The binder covered a surface of the target made of a helix, a neighbouring strand and the loops around them, where histidines and acidic residues lay among hydrophobic patches. The target was a Thermogladius protein containing the nickel-binding C-terminal domain of the transcription factor NikR.

Target sequence: MKIGVYLPQELARRLSRIRSESGVSLSKIVQLALSSYLSTEEFARSESVIAVIGVVYDHTIDDADIRLTDVQHSYLNNVISATHIHLDERNCLLAIFVKGRGSDVEKLFNEIIAIRGVKTARLMPLSTQS

Starting design, a 76-residue minibinder: HPVRIDPRRLRIEQDGAVLVIRYNLPADPDEAREVHRLVELLGFRIFRARRDLREVQVEVIDPAGESRPPMTIIRN

Structure prediction before any mutation:
Amino acid sequence: MKIGVYLPQELARRLSRIRSESGVSLSKIVQLALSSYLSTEEFARSESVIAVIGVVYDHTIDDADIRLTDVQHSYLNNVISATHIHLDERNCLLAIFVKGRGSDVEKLFNEIIAIRGVKTARLMPLSTQS
Amino acid sequence: HPVRIDPRRLRIEQDGAVLVIRYNLPADPDEAREVHRLVELLGFRIFRARRDLREVQVEVIDPAGESRPPMTIIRN
């Protein structure tokens, strides 16, 4: 399948720079970007997923470590394991290893990003099956 | 009745800078979920109070003797 697209000038410039620096073909870059986007759209429909939720949070805000633990408790069947790493007096890195229905994992993720003190969170799908 | 940590179910062991909290969960599922939460909160309280610890692990064991990987708290 062949497609044509219009890219805004700033995005096109950034794309040209990456191609020049990496040597990766335009087709490969577009395929990787589309694969990533489509995997995100398909995640919630998957019957079985394995993923990691990465969180950076400020543990001094509103007992964020306790609130993050409480949310995980609501999804105990989806949580394999969790590790909190205190990076400094304020910042913690949390890794949550998760499994189960994609819709349940997505709900957990959305509740996590809503907690006061969470600075950033990422959901990394690693395996999906239906 | 509020659910409480039962000291007879609780075991705390320390090896160097690593402290491990183990708890034998009760059979009632609602009680087990609540005390699991309380034991994890205990882990955070100990970690905050004991600056000499590098690591706290919290492991719960269900009535059938099956455990899950522990929740871990690490000081970097």
């Amino acid at each position: 399948m062949k497609i044509g697209v219009y890219l805004p000038q700033e995005l096109a410039r950034r794309l040209s720079r990456i191609r020049s620096e990496s040597g990766v073909s335009l087709s490969k870059i577009v395929q990787l970007a589309l694969s990533s986007y489509l995997s995100t759209e398909e995640f919630a429909r998957s019957e079985s997923v394995i993923a990691v939720i990465g969180v950076v949070y400020d543990h001094t805000i509103d007992d964020a470590d306790i609130r993050l633990t409480d949310v995980q408790h609501s999804y105990l069947n989806n949580v394999i394991s969790a590790t909190h790493i205190h990076l400094d007096e304020r910042n913690c890195l949390l890794a949550i290893f998760v499994k189960g229905r994609g819709s349940d994992v997505e709900k957990l993720f959305n509740e996590i990003i809503a907690i006061r003190g969470v600075k950033t969170a990422r959901l990394m799908p690693l395996s999906t099956q239906s | 009745h509020p659910v409480r940590i039962d000291p007879r179910r609780l075991r705390i062991e320390q090896d160097g800078a690593v402290l491990v909290i183990r708890y034998n969960l009760p059979a009632d599922p609602d009680e087990a979920r609540e005390v699991h939460r309380l034991v994890e909160l205990l882990g955070f309280r100990i970690f905050r109070a004991r600056r000499d610890l590098r690591e706290v692990q919290v492991e719960v064991i269900d009535p059938a003797g099956e455990s899950r990987p522990p929740m871990t708290i690490i000081r970097n």

Every structure and effect reported here came from a computed prediction of the interface, and none was measured.

At the start, the binder's first helix lay against the target's helix, with binder R37, R48 and R51 forming salt bridges to target D70, D65 and E89, respectively. The binder's fourth strand paired with the target's strand through backbone hydrogen bonds. Each round made substitutions in the current lead, the best binder so far, and only improvements were carried forward.

## Round 1: I73V

Predicted binding with I73V worsened. On the binder's pairing strand, I73 had only grazed target H84 and H86, yet the shorter valine left no reliable pose. Such light contacts did not explain the loss.

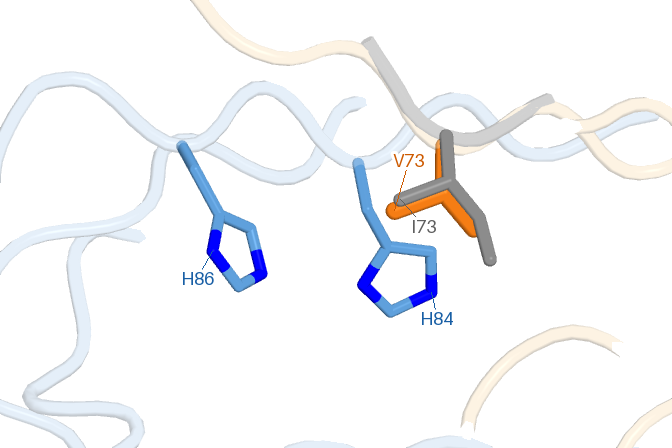
I73V beside target H84 and H86, with the old side chain gray, the new one orange and target residues blue. Dashes in these pictures mark polar contacts in a single prediction; the text goes by what most predictions agree on, which may be fewer bonds.

## Round 2: R48W

When R48W was introduced, the prediction was steady binding. This helix position exchanged its salt bridge with target D65 for a hydrogen bond, and the tryptophan rested against target H59, H86 and C92. New packing may have offset the lost charge. The current lead kept R48.

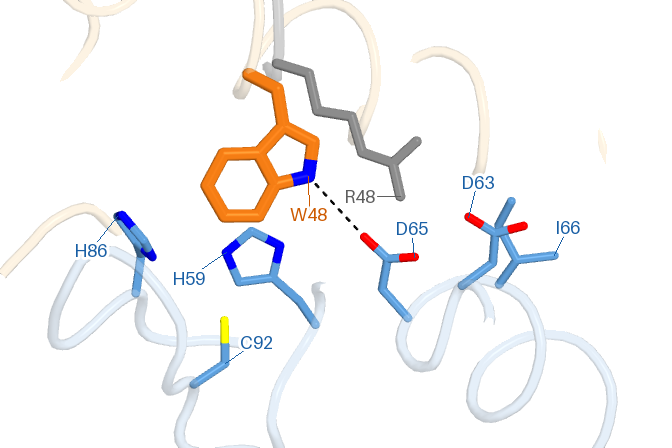
R48W among target H59, D63, D65, I66, H86 and C92.

## Round 3: P69M+N76L

The short version for P69M+N76L: likely worse binding, as modelled. In the binder's loops, P69 had brushed target I80 and S81, while N76 had touched target I85 and made a backbone hydrogen bond with H86. The variant could not be placed confidently, and neither substitution could be blamed alone.

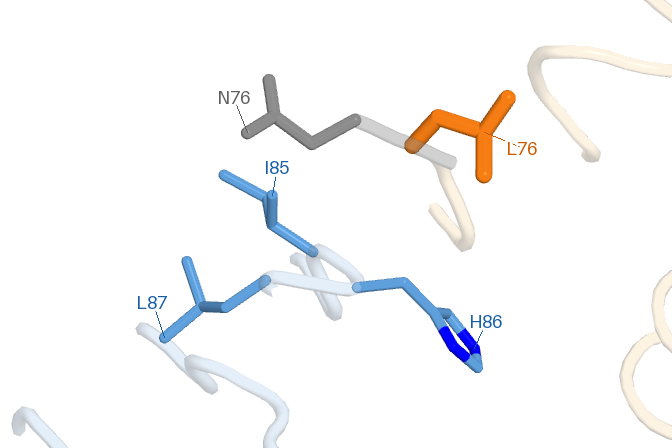
N76L near target I85, H86 and L87.

## Round 4: R33A+P69M

Computed binding with R33A+P69M improved, and this became the current lead. Binder M69 settled against target Q72, H73, L76 and V79, while helix position 33 remained peripheral. Binder P70 gained a backbone hydrogen bond with target A82, although hydrogen bonds to target V79 and S81 disappeared. The flexible, hydrophobic methionine plausibly suited this patch, but it had also appeared in round 3, so its companion substitution evidently mattered.

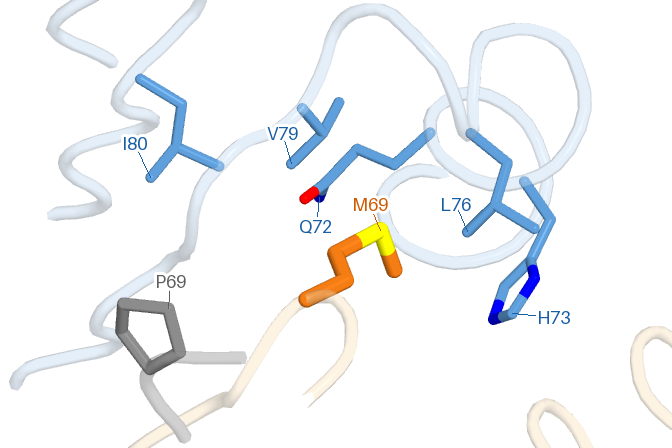
P69M with target Q72, H73, L76, V79 and I80, the old binder laid onto the new pose.

## Round 5: E40N+R51H+P70N

Introducing E40N+R51H+P70N gave looser predicted binding. Binder position 40 lost its packing and hydrogen bond with target H73, and position 51 its salt bridge with target E89. Binder N70 added a backbone hydrogen bond with target I80 but stopped leaning on S81. The lost polar contacts may have outweighed that gain.

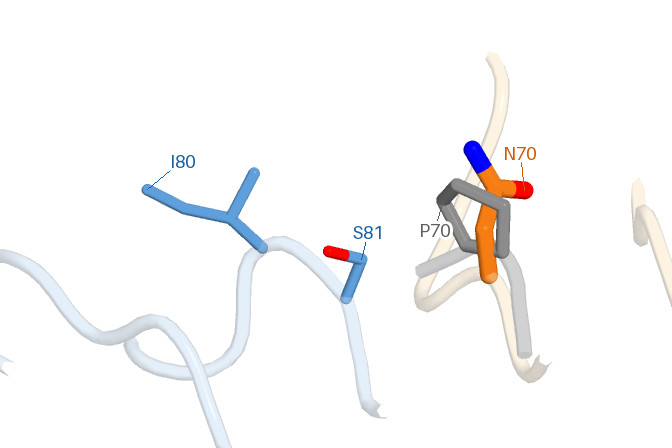
P70N next to target I80 and S81.

## Round 6: I73V

The short version for I73V on the new lead: much worse expected binding. Again a marginal contact with target H84 and H86 gave way to an uncertain pose. Perhaps the larger side chain supported the binder's own strand, though the contacts could not establish that.

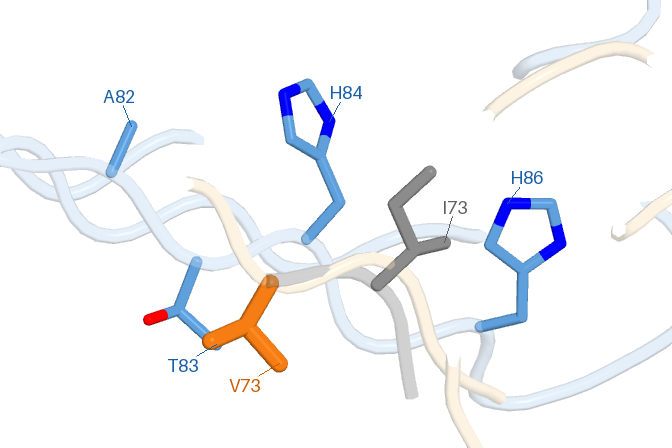
I73V near target A82, T83, H84 and H86, the variant laid onto the earlier design's pose.

## Round 7: I73L

Modelled binding with I73L held. Leucine sat more fully against target H84, and binder R48 gained a salt bridge with target D63. Unlike valine, leucine preserves isoleucine's volume, suggesting that size mattered here more than branching. The current lead was unchanged.

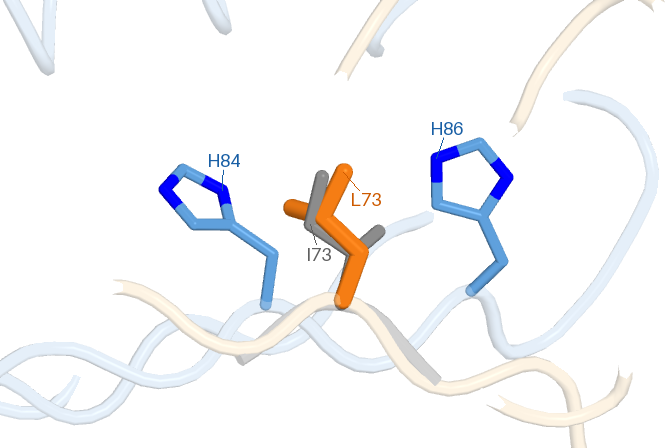
I73L beside target H84 and H86.

## Round 8: R37G+R48E+P70L

With R37G+R48E+P70L introduced, predicted binding was far looser, and no dependable pose emerged. The arginines that had paired with target D70 and D65 were gone, as was the proline against target S81. Glutamate near target D65 could have been repelled, and glycine tends to destabilize helices, but these effects were not separated.

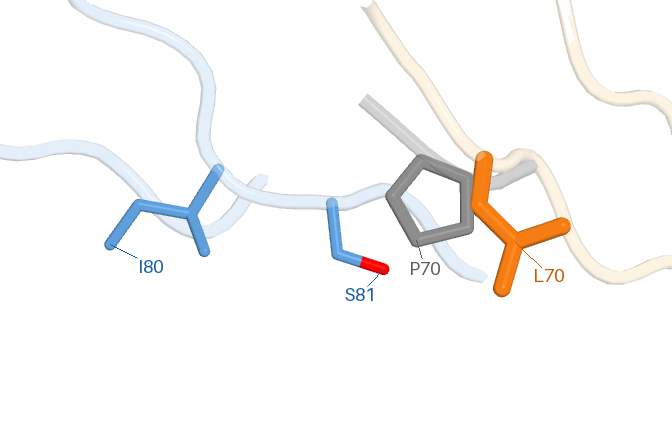
P70L near target I80 and S81.

## Round 9: I74H

The short version for I74H: much worse computed binding. Binder I74 had lain against target T83 and I85 while its backbone bonded to H84 and H86. Histidine left the pose unresolved, perhaps because a polar ring fitted this packing poorly and disturbed the strand pairing.

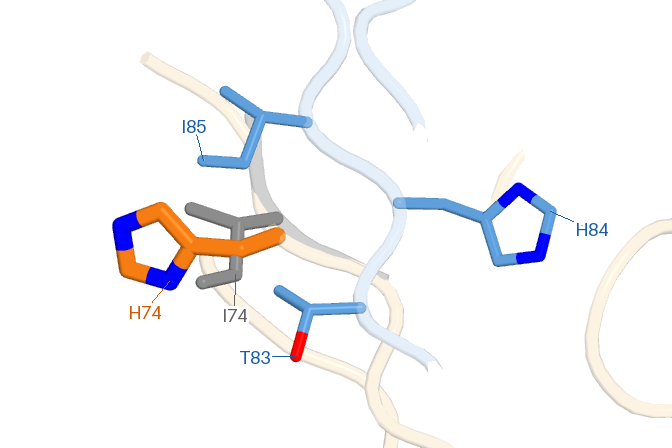
I74H with target T83, H84 and I85.

## Round 10: E40D

Predicted binding with E40D improved, and it joined the current lead. On the binder's helix, aspartate kept the contact with target T69 and the hydrogen bond to target H73, but no longer packed against that histidine. No new contact explained the gain; a shorter side chain may have sacrificed less flexibility in making the bond.

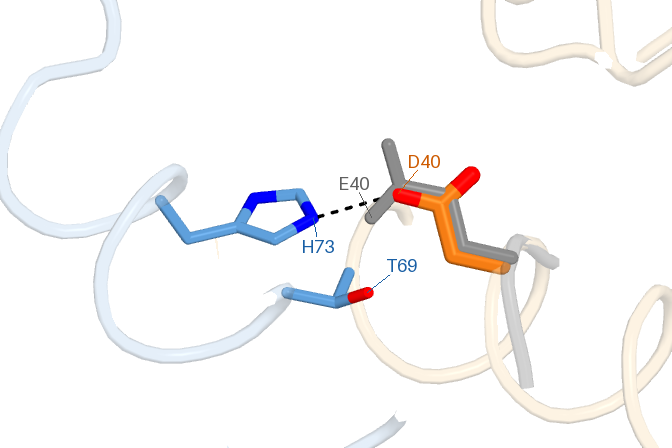
E40D beside target T69 and H73.

## Round 11: M69L+M71Q

Introducing M69L+M71Q loosened modelled binding greatly. Binder L69 reached target S81 but lost Q72, and strand position 71 traded packing against target H84 for a hydrogen bond. Contacts with target T69 and T83 also thinned. Methionine's pliable, nonpolar chain may have fitted better at either position or both.

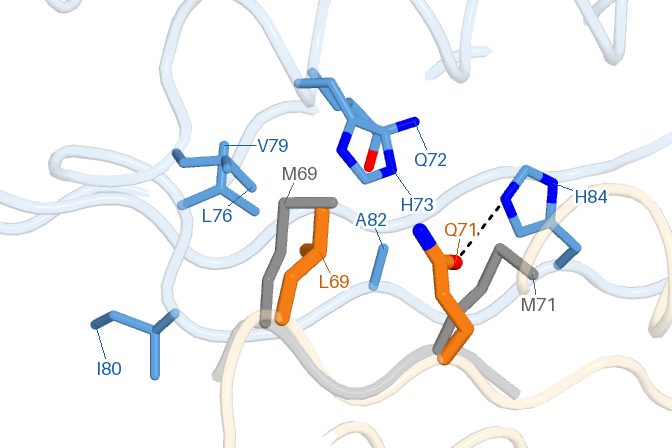
M69L+M71Q among target Q72, H73, L76, V79 and H84.

## Round 12: R68S

The short version for R68S: likely no change in predicted binding. This loop arginine had merely skimmed target L76 and N77, and serine made no lasting contact, so there was apparently little to lose. It was not adopted.

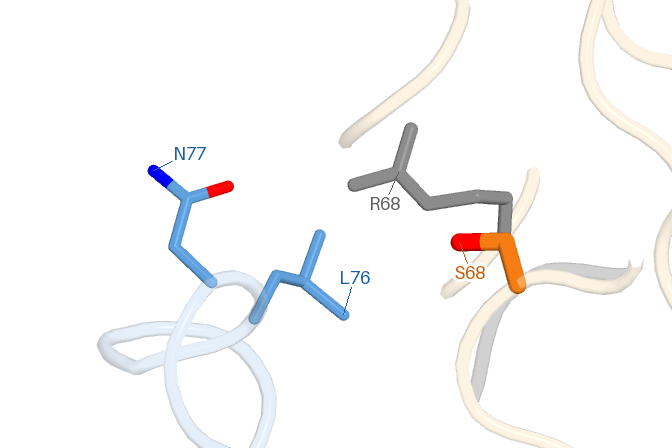
R68S near target L76 and N77.

## Round 13: R37S+F44Y+F47T

Computed binding with R37S+F44Y+F47T worsened sharply, leaving no trustworthy pose. The binder's helix lost the arginine paired with target D70 and the ring resting on target H86, while gaining a hydroxyl on the ring beside target D65 and H84. Any of these could have contributed.

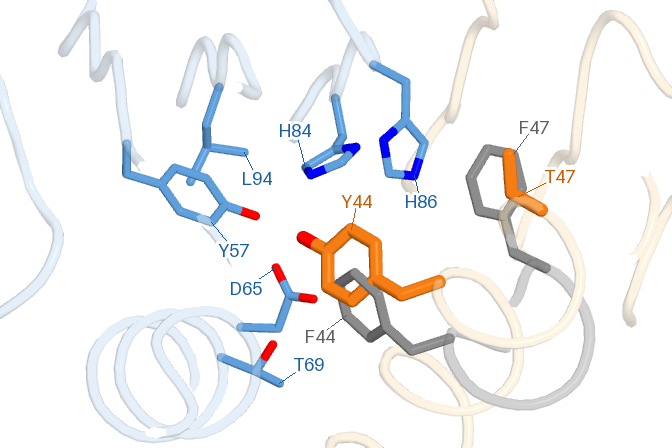
F44Y+F47T with target Y57, D65, T69, H84, H86 and L94.

## Round 14: V20T

When V20T was introduced, predicted binding stayed steady. Neither valine nor the similarly shaped threonine engaged the target from the binder's second strand, which probably explained the indifference. The current lead kept V20.

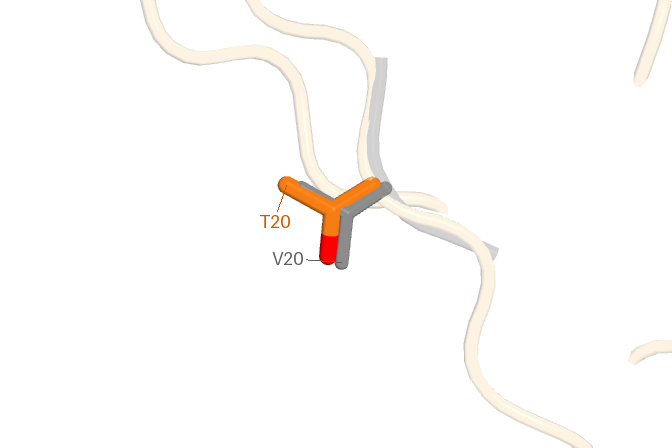
V20T, with no target residue close enough to draw.

## Round 15: T72S

The short version for T72S: no expected change in binding. Serine lost the packing against target T83 but preserved the backbone bonds with target A82 and H84, and binder R68 gained a hydrogen bond to target N77. The backbone seemed to matter most at this strand position. Threonine stayed.

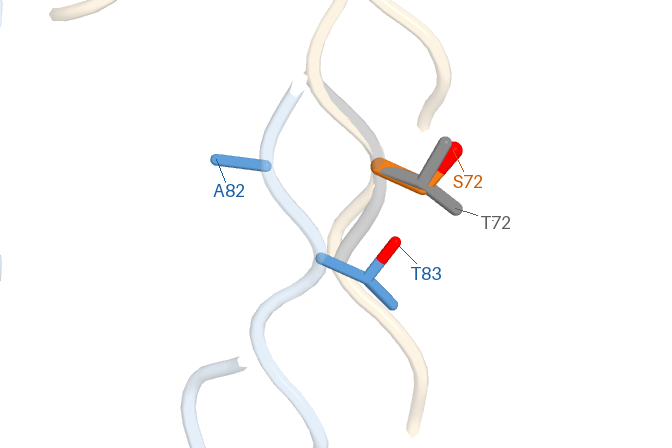
T72S beside target A82 and T83.

## Round 16: H36L+T72S

Modelled binding with H36L+T72S worsened greatly. Since T72S alone had been neutral, the damage pointed to H36L or to the combination. On the binder's helix, leucine touched target H73 as histidine had, so the contacts offered no explanation.

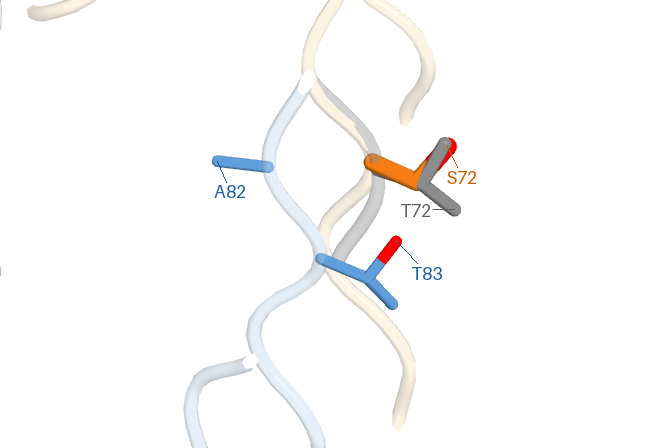
T72S in the double variant, with target A82 and T83.

## Round 17: H36Y+F44Y

Introducing H36Y+F44Y gave far looser predicted binding, without a convincing pose. Binder H36 had rested against target H73, and binder F44 against target D65 and H84. Tyrosine may have crowded either site. F44Y had now appeared in two poor variants, though never alone.

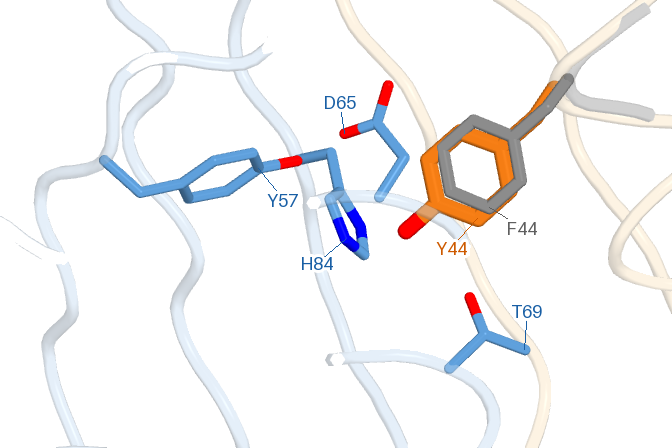
F44Y among target Y57, D65, T69 and H84.

## Round 18: F44L+V60A+I73L

The short version for F44L+V60A+I73L: likely better binding, as computed, and a new current lead. Binder L44 left target H84 and nestled against target D65, I66 and T69, while binder L73 covered H84. Binder D40 lost its packing against target T69, and position 60, on the third strand, stayed outside the interface. The leucines may have shared the surface more effectively, but I73L had earlier been neutral and no single substitution could take the credit.

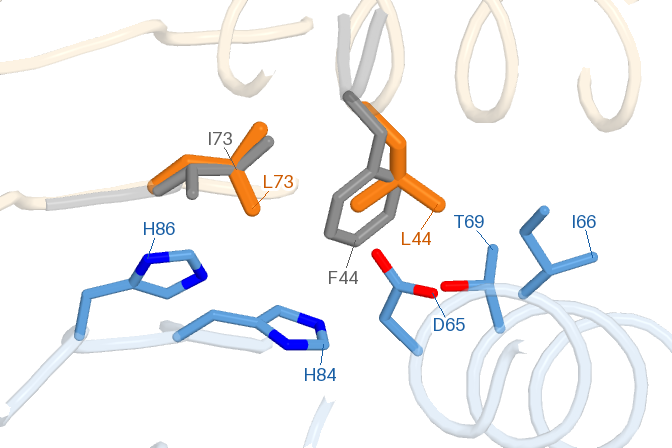
F44L+I73L with target D65, I66, T69, H84 and H86.

## Round 19: R48L

Predicted binding with R48L worsened severely. Salt bridges with target D63 and D65 gave way to a glancing contact with D65, and binder M71 came away from target H84. Leucine offered neither arginine's charge nor tryptophan's hydrogen bond and broad packing, which may explain why it fared worse than both.

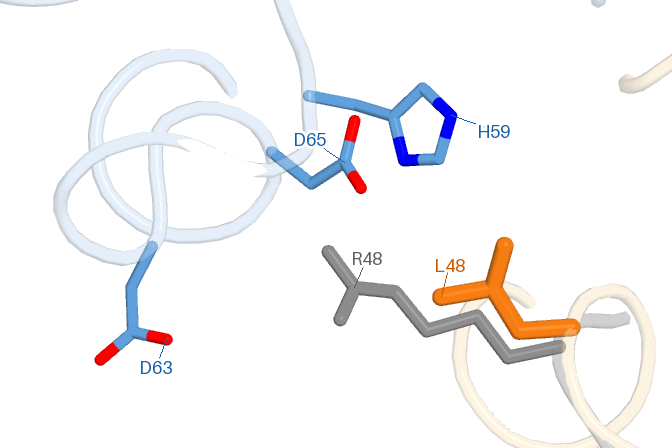
R48L near target H59, D63 and D65.

## What this target wants from a binder

The best design came from round 18 and carried R33A+E40D+F44L+V60A+P69M+I73L. Its interface was modelled with confidence, and its predicted binding was far better than the starting design's.

Final sequence: HPVRIDPRRLRIEQDGAVLVIRYNLPADPDEAAEVHRLVDLLGLRIFRARRDLREVQVEAIDPAGESRMPMTLIRN

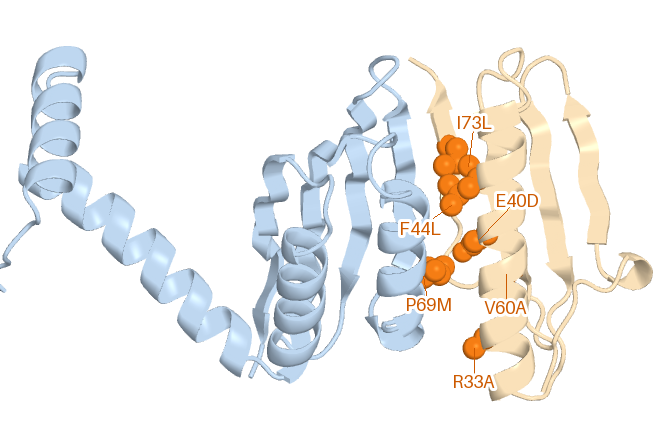
The final complex, with the target pale blue, the binder pale orange and side chains that differ from the start as orange spheres.

Along the binder's helix and the following loop, the predictions favored arginines at 37, 48 and 51, facing target D70, D63/D65 and E89. Only position 48 was tested alone, and it also tolerated tryptophan. Near target H73, they favored histidine at binder position 36 and a short, hydrogen-bonding aspartate at 40. Binder L41, L44 and F47 supplied hydrophobic packing.

Along the target's strand, the favored design paired its backbone through binder positions 70, 72, 74 and 76, supported by methionines at 69 and 71, leucine or isoleucine at 73, and isoleucine at 74. Serine was tolerated at binder positions 68 and 72.

The predictions argued against valine at 73, histidine at 74 and leucine at 48 of the binder. Less certainly, because the evidence came from combinations, they discouraged replacing its H36, R37 or interface methionines, or placing tyrosine at 44.